Client: The target is bacterial large ribosomal subunit protein uL23: MNAADILIAPVVSEKSYAGLADRKYTFKVHQRAHKTQVRHAVEELFGVKVDSVNIVKVQAKPKRRGAFKGTRPGWKKAIVQLREGEKIEIFEGAQV

The starting minibinder is: SQRAREIYIMILFLMRKLITKLRRVRAMRRPRRELERIYEAFKRAGGADARRYARRIRELLRRARGLLTPDQLEDYEDTVDEIEREADELERQ

Predicted structure:
């Protein structure tokens, strides 16, 4: 899996925005991704240096009440802290 | 608004992923360079005209189909569809 496959989507929430002050960025990541893959993916996609990665398993929530659709795999989200002086521009350009 | 900011971030993120995917494919050098120009233009526009940019990304995805698995293509196309829907909804407000 390459960097584009590891990082699925940014997590844009009030909580994730609060973390930007500490250089923390949150992403949905592939269910099979581990810390080293996430670090490399963020560094490759954005050209930054990563200080640490914390992975949190997110339990799959049914969109409907029935089990008839089968269980989708859970996702992981990664809270990525960048090295001092680093930032990811796409999050900065959208903020006032 | 917060919805517009989310759309802005999602579009840039999607383009960044695709640029990275195309970077090492010689046959895709022109589409990659075009996407890089689109990326910078969208940043300068501050996210304006998000529906038009989403449509252009879909066109580039068609040209890059051979580099993507069916699952990856579906994920990218679903993301573009969602962006277009959200951009249309935002424009109606």
């Amino acid at each position: 899996m390459n960097a584009a496959d590891i990082l699925i989507a940014p997590v844009v929430s009030e909580k994730s925005y609060a973390g930007l002050a500490d250089r923390k960025y949150t992403f949905k990541v592939h269910q099979r991704a581990h810390k080293t893959q996430v670090r490399h993916a963020v560094e490759e996609l954005f050209g930054v240096k990563v200080d640490s990665v914390n992975i949190v398993k997110v339990q799959a929530k049914p969109k409907r009440r029935g089990a008839f659709k089968g269980t989708r795999p859970g996702w992981k989200k990664a809270i990525v802290q960048l090295r001092e002086g680093e930032k990811i521009e796409i999050f900065e350009g959208a903020q006032v | 608004s917060q919805r517009a900011r989310e759309i802005y971030i999602m579009i840039l993120f999607l383009m960044r992923k695709l640029i990275t995917k195309l970077r090492r494919v010689r046959a895709m050098r022109r589409p990659r360079r075009e996407l890089e120009r689109i990326y910078e233009a969208f940043k300068r526009a501050g996210g304006a005209d998000a529906r038009r940019y989403a449509r252009r990304i879909r066109e580039l995805l068609r040209r890059a189909r051979g580099l993507l698995t069916p699952d990856q293509l579906e994920d990218y196309e679903d993301t573009v569809d969602e962006i277009e829907r959200e951009a249309d909804e935002l424009e109606r407000q």

Consultant: Every structure and binding outcome here comes from prediction, and none has been measured.

Client: The first step is T to Y at position 20, where the binder's threonine rests against target E44 and L45. Would that make a stronger or a weaker candidate?

Consultant: Stronger, the prediction suggests, so it becomes the current lead. Tyrosine keeps both contacts and reaches target N2 and A3. That wider coverage probably outweighs losing the links from binder R16 and Y39 to target E89, and from binder I9 to target A94.

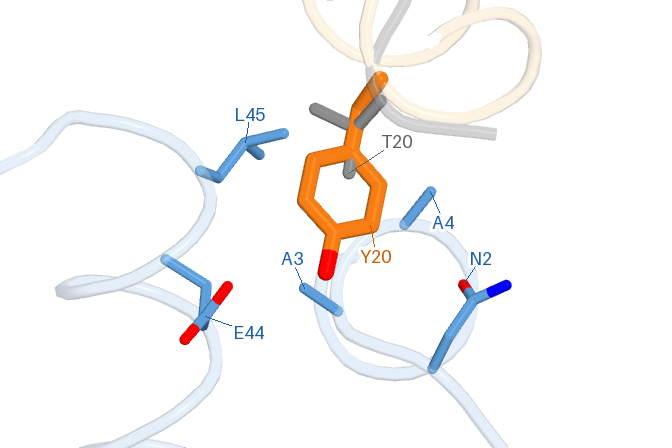
T to Y at position 20, with the old side chain gray, the new one orange, and target N2, A3, A4, E44 and L45 blue. Throughout, dashed lines are the polar contacts of just the one model drawn; the text follows the consensus of the predictions, so the two can differ.

Client: Next come E to Y at position 6, I to Y at 9, F to I at 13 and R to W at 16. The old residues cover a largely hydrophobic target surface including P10, V12, F27, L45, F46 and I90. Does this sacrifice binding strength?

Consultant: Yes, predicted strength falls sharply. The binder cannot be placed reliably, so there are no new contacts to interpret, and no single replacement can be blamed.

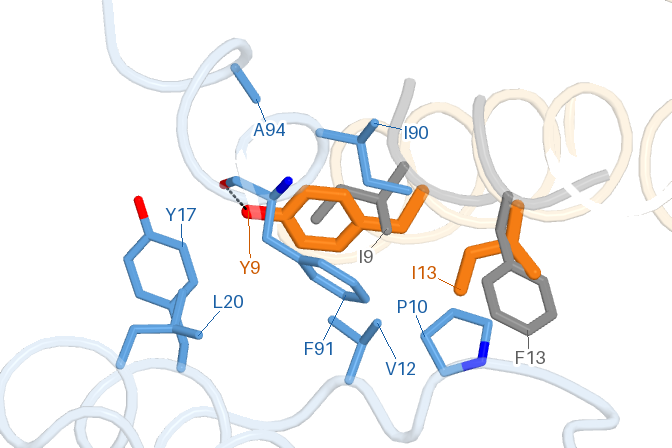
F to I at position 13 and I to Y at 9, with target P10, V12, Y17, I90 and F91.

Client: Binder Y8 lies against target G93 and A94. What's the binding outcome of Y to L at position 8?

Consultant: A predicted reduction. Leucine retains only A94, suggesting that the broad ring covers this target loop better than a shorter, branched side chain.

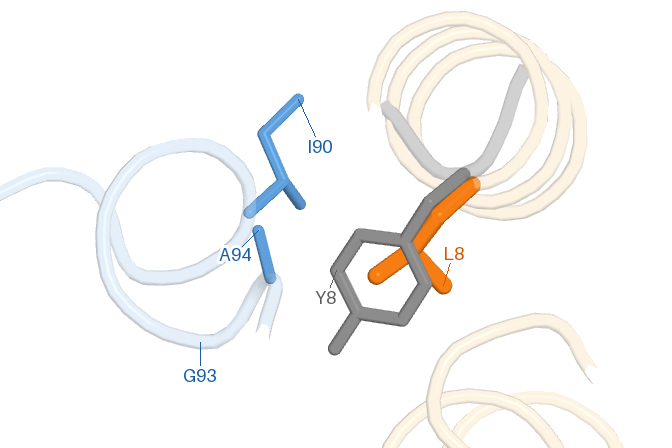
Y to L at position 8, with target I90, G93 and A94.

Client: Binder K21 forms a salt bridge with target D5. Would K to M at position 21 be stronger or weaker?

Consultant: Neither; it is modelled as equivalent, and the current lead stays. Methionine and binder Y20 both touch target A4, perhaps offsetting the missing bridge.

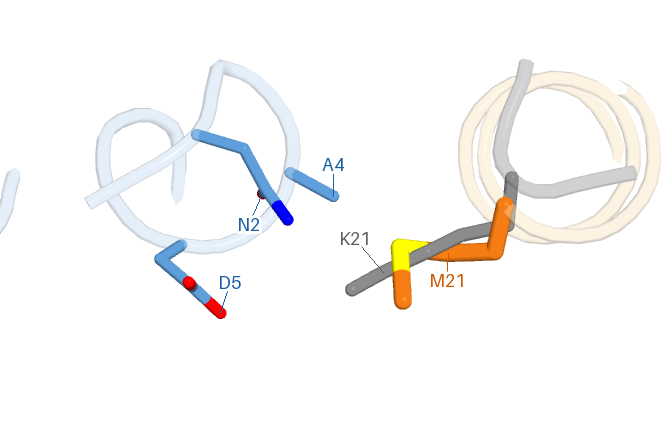
K to M at position 21, with target N2, A4 and D5.

Client: The binder's own A4 has no consistent target contact. Does A to R at position 4 cost any strength?

Consultant: No, predicted strength is preserved. Arginine finds no lasting partner either, which probably explains it.

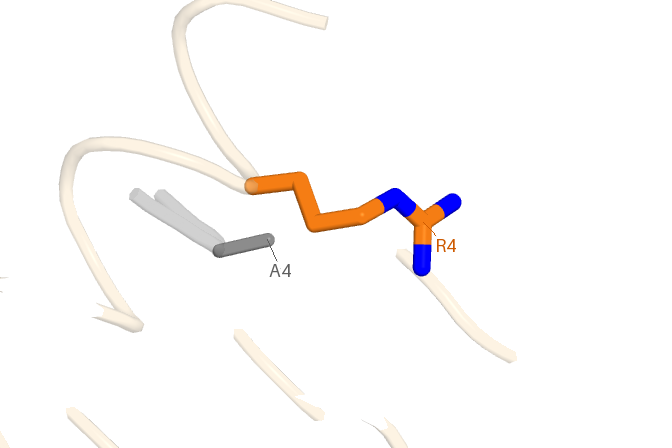
A to R at position 4, with no target residue near enough to draw.

Client: What comes of M to E at position 10, where methionine leans on target P10?

Consultant: No meaningful shift in computed binding. Glutamate only grazes the proline, so that contact seems to matter little.

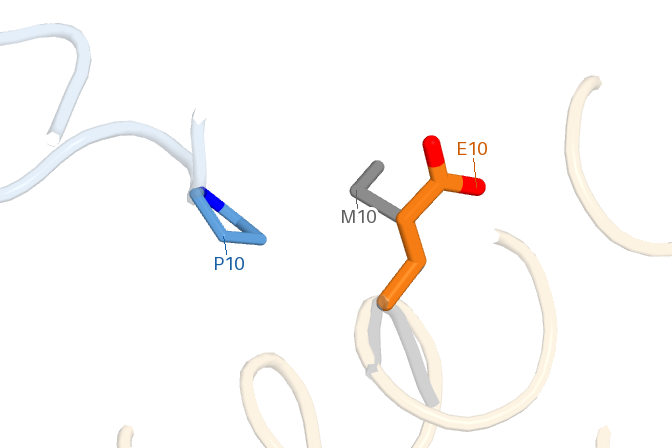
M to E at position 10, with target P10.

Client: Now take E to M at position 6, I to V at 9, K to R at 21 and E to R at 82. On the target, the first touches V12, the second P10, V12, I90 and F91, the third D5, and the fourth nothing consistently. Stronger or weaker?

Consultant: Stronger, by prediction, and all four enter the current lead. Binder M6 and V9 keep the same partners, R21 adds packing and a backbone hydrogen bond to target A4, and binder R82 stays uninvolved. Binder A4 also gains target V96, and binder Y20 gains target A4. Methionine may suit the nonpolar V12 of the target better than glutamate does, but the credit cannot be divided.

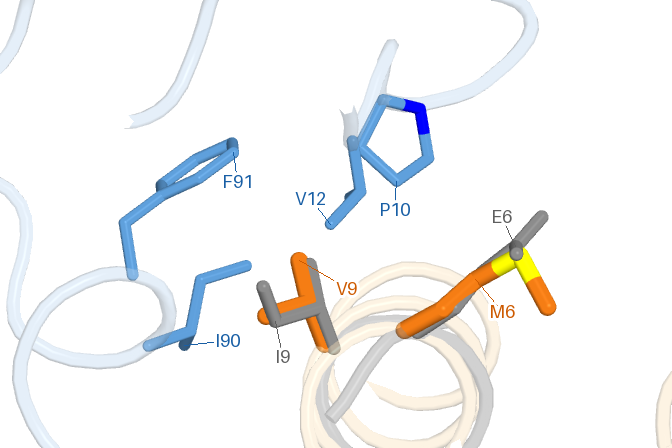
I to V at position 9 and E to M at 6, with target P10, V12, I90 and F91.

Client: Binder Q2 just brushes target V12, S13 and E14. Does Q to R at position 2 sacrifice strength?

Consultant: No, it is expected to hold level. Arginine forms a salt bridge with E14, perhaps too exposed to water to add much, and is not carried forward.

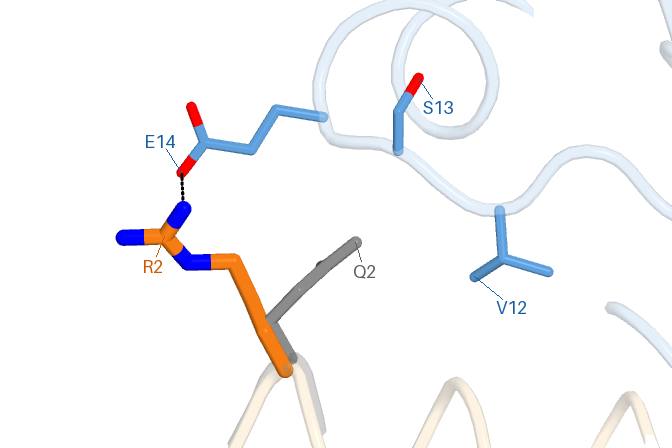
Q to R at position 2, with target V12, S13 and E14.

Client: What's the outcome of Q to E at position 2, M to E at 6, V to I at 9 and Y to T at 20? The first three sit around target V12, while the tyrosine spans target N2 to A4, E44 and L45, hydrogen bonding to E44.

Consultant: A reduction in predicted binding. Binder E2 has no stable contact, positions 6 and 9 keep their partners, and threonine reaches only target E44 and L45. Losing the ring plausibly contributes, given the first step, though it isn't isolated here.

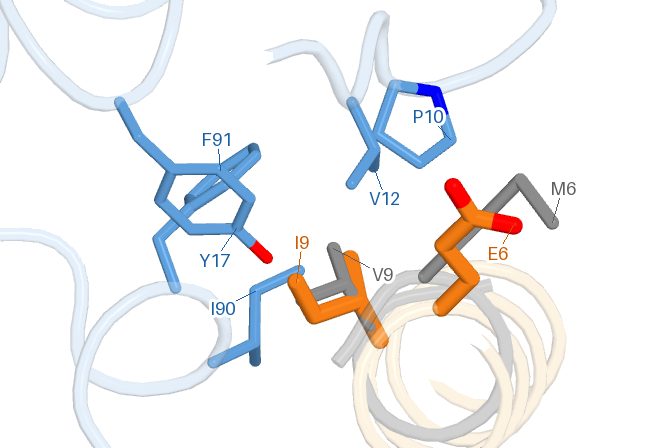
V to I at position 9 and M to E at 6, with target P10, V12, Y17, I90 and F91.

Client: Binder S1, just ahead of the first helix, shares a backbone hydrogen bond with target V96. Would S to I at position 1 be stronger or weaker?

Consultant: Weaker, as modelled. Isoleucine settles against target V12, S13 and Y17 instead, and that packing apparently fails to repay the lost bond.

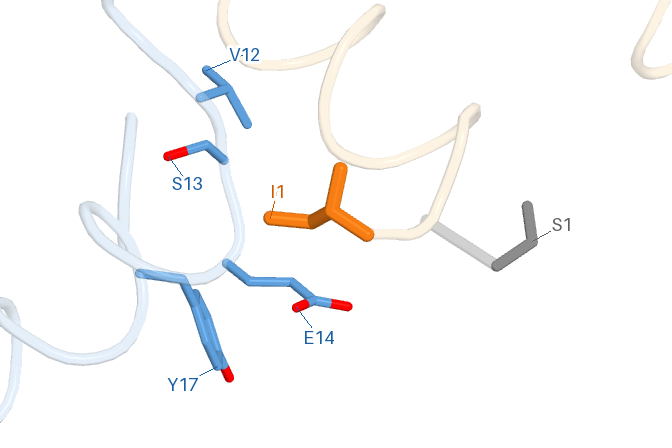
S to I at position 1, with the old binder overlaid on the new pose beside target V12, S13, E14 and Y17.

Client: Does Y to R at position 20 give up strength? The ring there connects target N2, A3 and A4 with E44 and L45.

Consultant: Yes, predicted strength drops. Arginine keeps L45 and forms a salt bridge with E44, but lets go of N2 through A4. Coverage seems to count for more here than charge pairing.

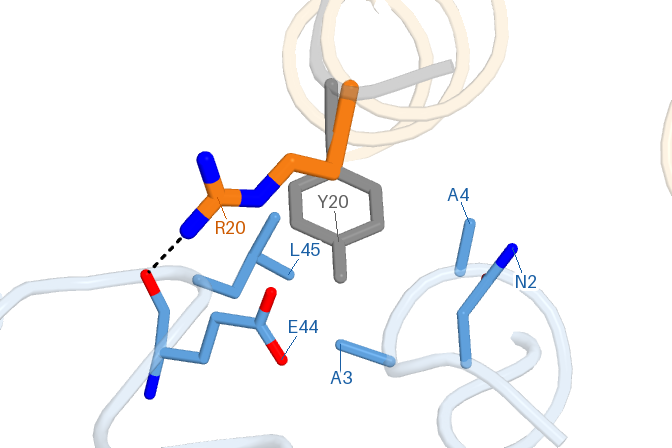
Y to R at position 20, with target N2, A3, A4, E44 and L45.

Client: Binder R5 lies along target Y17 and A94. What does R to I at position 5 do to binding?

Consultant: No real shift is predicted. Isoleucine keeps both partners, although binder A4 loses target V96. The site probably relies on packing more than charge.

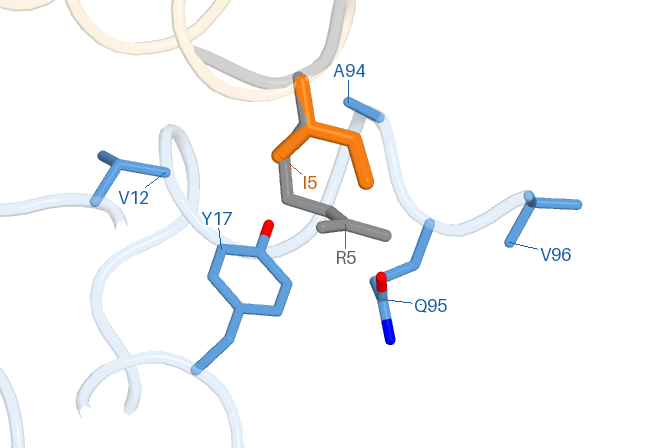
R to I at position 5, with target V12, Y17, A94, Q95 and V96.

Client: Binder L12 touches target I90. Would L to W at position 12 make a stronger or a weaker candidate?

Consultant: Far weaker, the prediction says. Tryptophan reaches target F46 and F91 as well as I90, but binder F13 loses target I90 and binder Y8 loses target G93. The bulky ring likely displaces its neighbours from useful contacts.

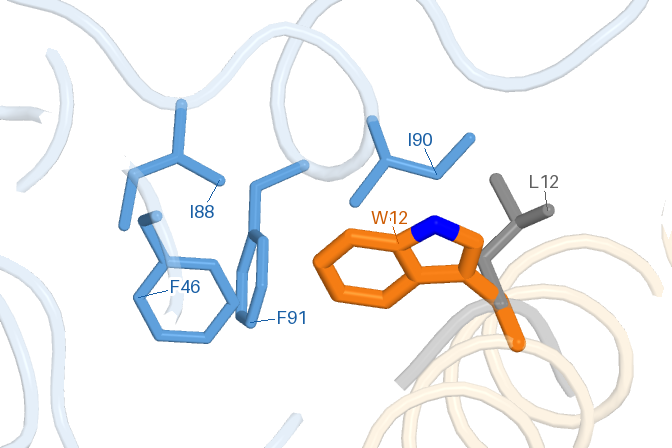
L to W at position 12, with target F46, I88, I90 and F91.

Client: Consider S to V at position 1, M to S at 6, Y to T at 8 and Y to N at 20. Their target partners are, respectively, V96, V12, the G93 and A94 pair, and the patch around A3 and E44. Is strength sacrificed?

Consultant: Yes, heavily, by prediction. The V96 bond disappears, serine still meets V12, threonine only skims A94, and asparagine holds just E44 and L45. Shrinking both tyrosines probably hurts, though the four effects cannot be separated.

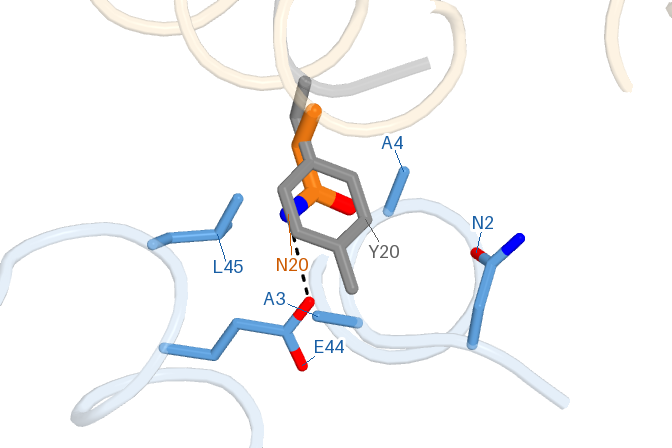
Y to N at position 20, with target N2, A3, A4, E44 and L45.

Client: What results from A to R at position 4, V to M at 9, Y to T at 20 and D to E at 71? Alanine touches target V96, valine sits among target P10, V12, I90 and F91, tyrosine covers its usual patch, and aspartate has no regular partner.

Consultant: A large reduction in computed binding. Arginine loses V96, methionine trades I90 for target Y17, and threonine keeps only target L45. A new salt bridge from binder R24 to target E44 apparently cannot compensate, but no one replacement is shown to be the cause.

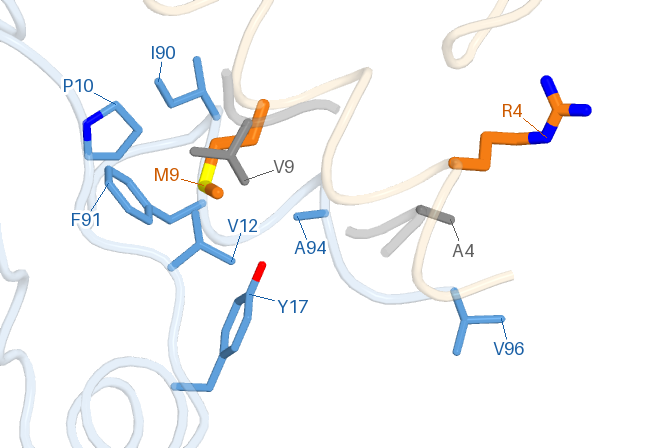
V to M at position 9 and A to R at 4, with target P10, V12, Y17, I90, F91 and V96.

Client: Would R to L at position 5, where arginine meets target Y17 and A94, be stronger or weaker?

Consultant: Neither; the two are predicted to be equivalent, so arginine stays. Leucine keeps both contacts and adds target V12. As with isoleucine, the position seems tolerant.

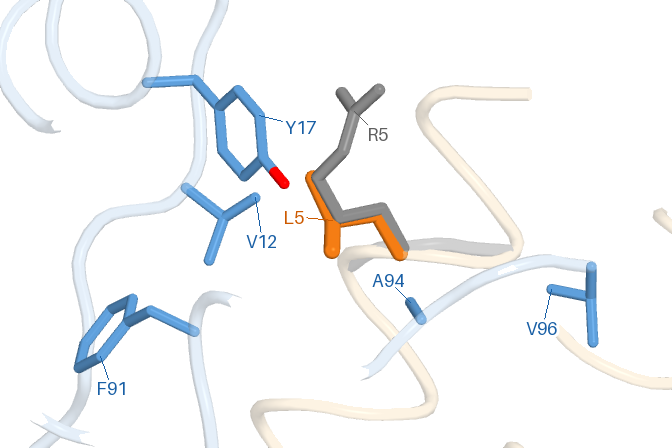
R to L at position 5, with target V12, Y17, F91, A94 and V96.

Client: Does Y to E at position 20 sacrifice strength? Tyrosine there hydrogen bonds to target E44 and covers L45 and N2 through A4.

Consultant: Yes, modelled strength declines. Glutamate packs only against L45 and brings its negative charge near E44, so repulsion probably compounds the lost coverage.

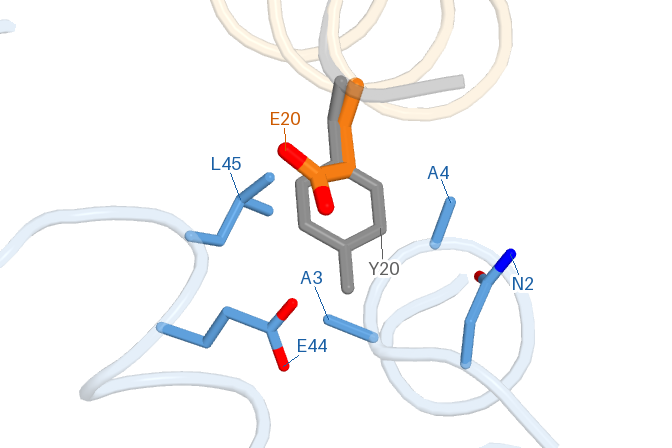
Y to E at position 20, with target N2, A3, A4, E44 and L45.

Client: Binder R21 pairs with target D5 and both touches and hydrogen bonds to target A4. What's the binding outcome of R to F at position 21?

Consultant: A predicted improvement, making this the current lead. Phenylalanine gives up both polar links and hardly reaches A4, while binder R24 gains target N2. These contacts don't readily explain the gain.

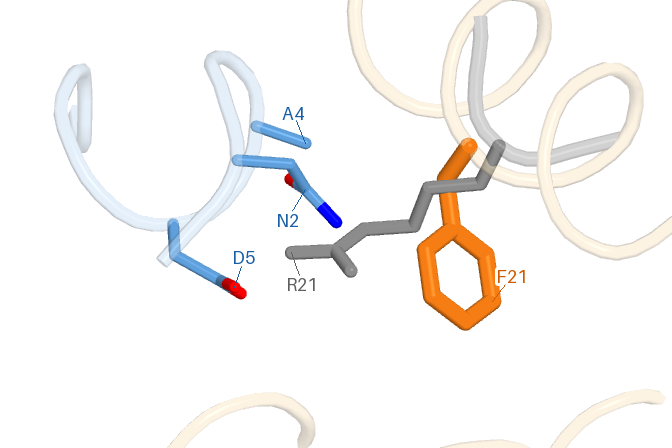
R to F at position 21, with target N2, A4 and D5.

Client: Which design is best overall?

Consultant: That one, carrying M6, V9, Y20, F21 and R82. It is predicted to bind far better than the start, with a confidently modelled interface: SQRARMIYVMILFLMRKLIYFLRRVRAMRRPRRELERIYEAFKRAGGADARRYARRIRELLRRARGLLTPDQLEDYEDTVDRIEREADELERQ

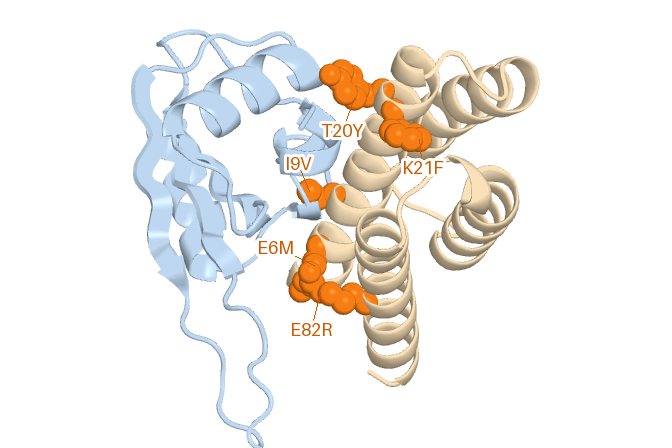
The whole final complex, with the target pale blue, the binder pale orange and side chains that differ from the start as orange spheres.

Client: So what does this target want from a binder?

Consultant: The predictions favor one helix laying nonpolar side chains across target P10, V12, F46, I90 and F91. In the binder, that means M6, a compact V9, a moderately sized L12 and an aromatic F13, though positions 6, 9 and 13 are only changed in groups. Tyrosines at 8 and 20 flank them, while binder R16 and K17 hydrogen bond to the target's backbone. Binder positions 2, 4, 5 and 10 tolerate the single replacements tried, and 21 does best with phenylalanine, needing no salt bridge.

The predictions argue against tryptophan at 12, isoleucine in place of serine at 1, and giving up either flanking tyrosine, even for a new salt bridge.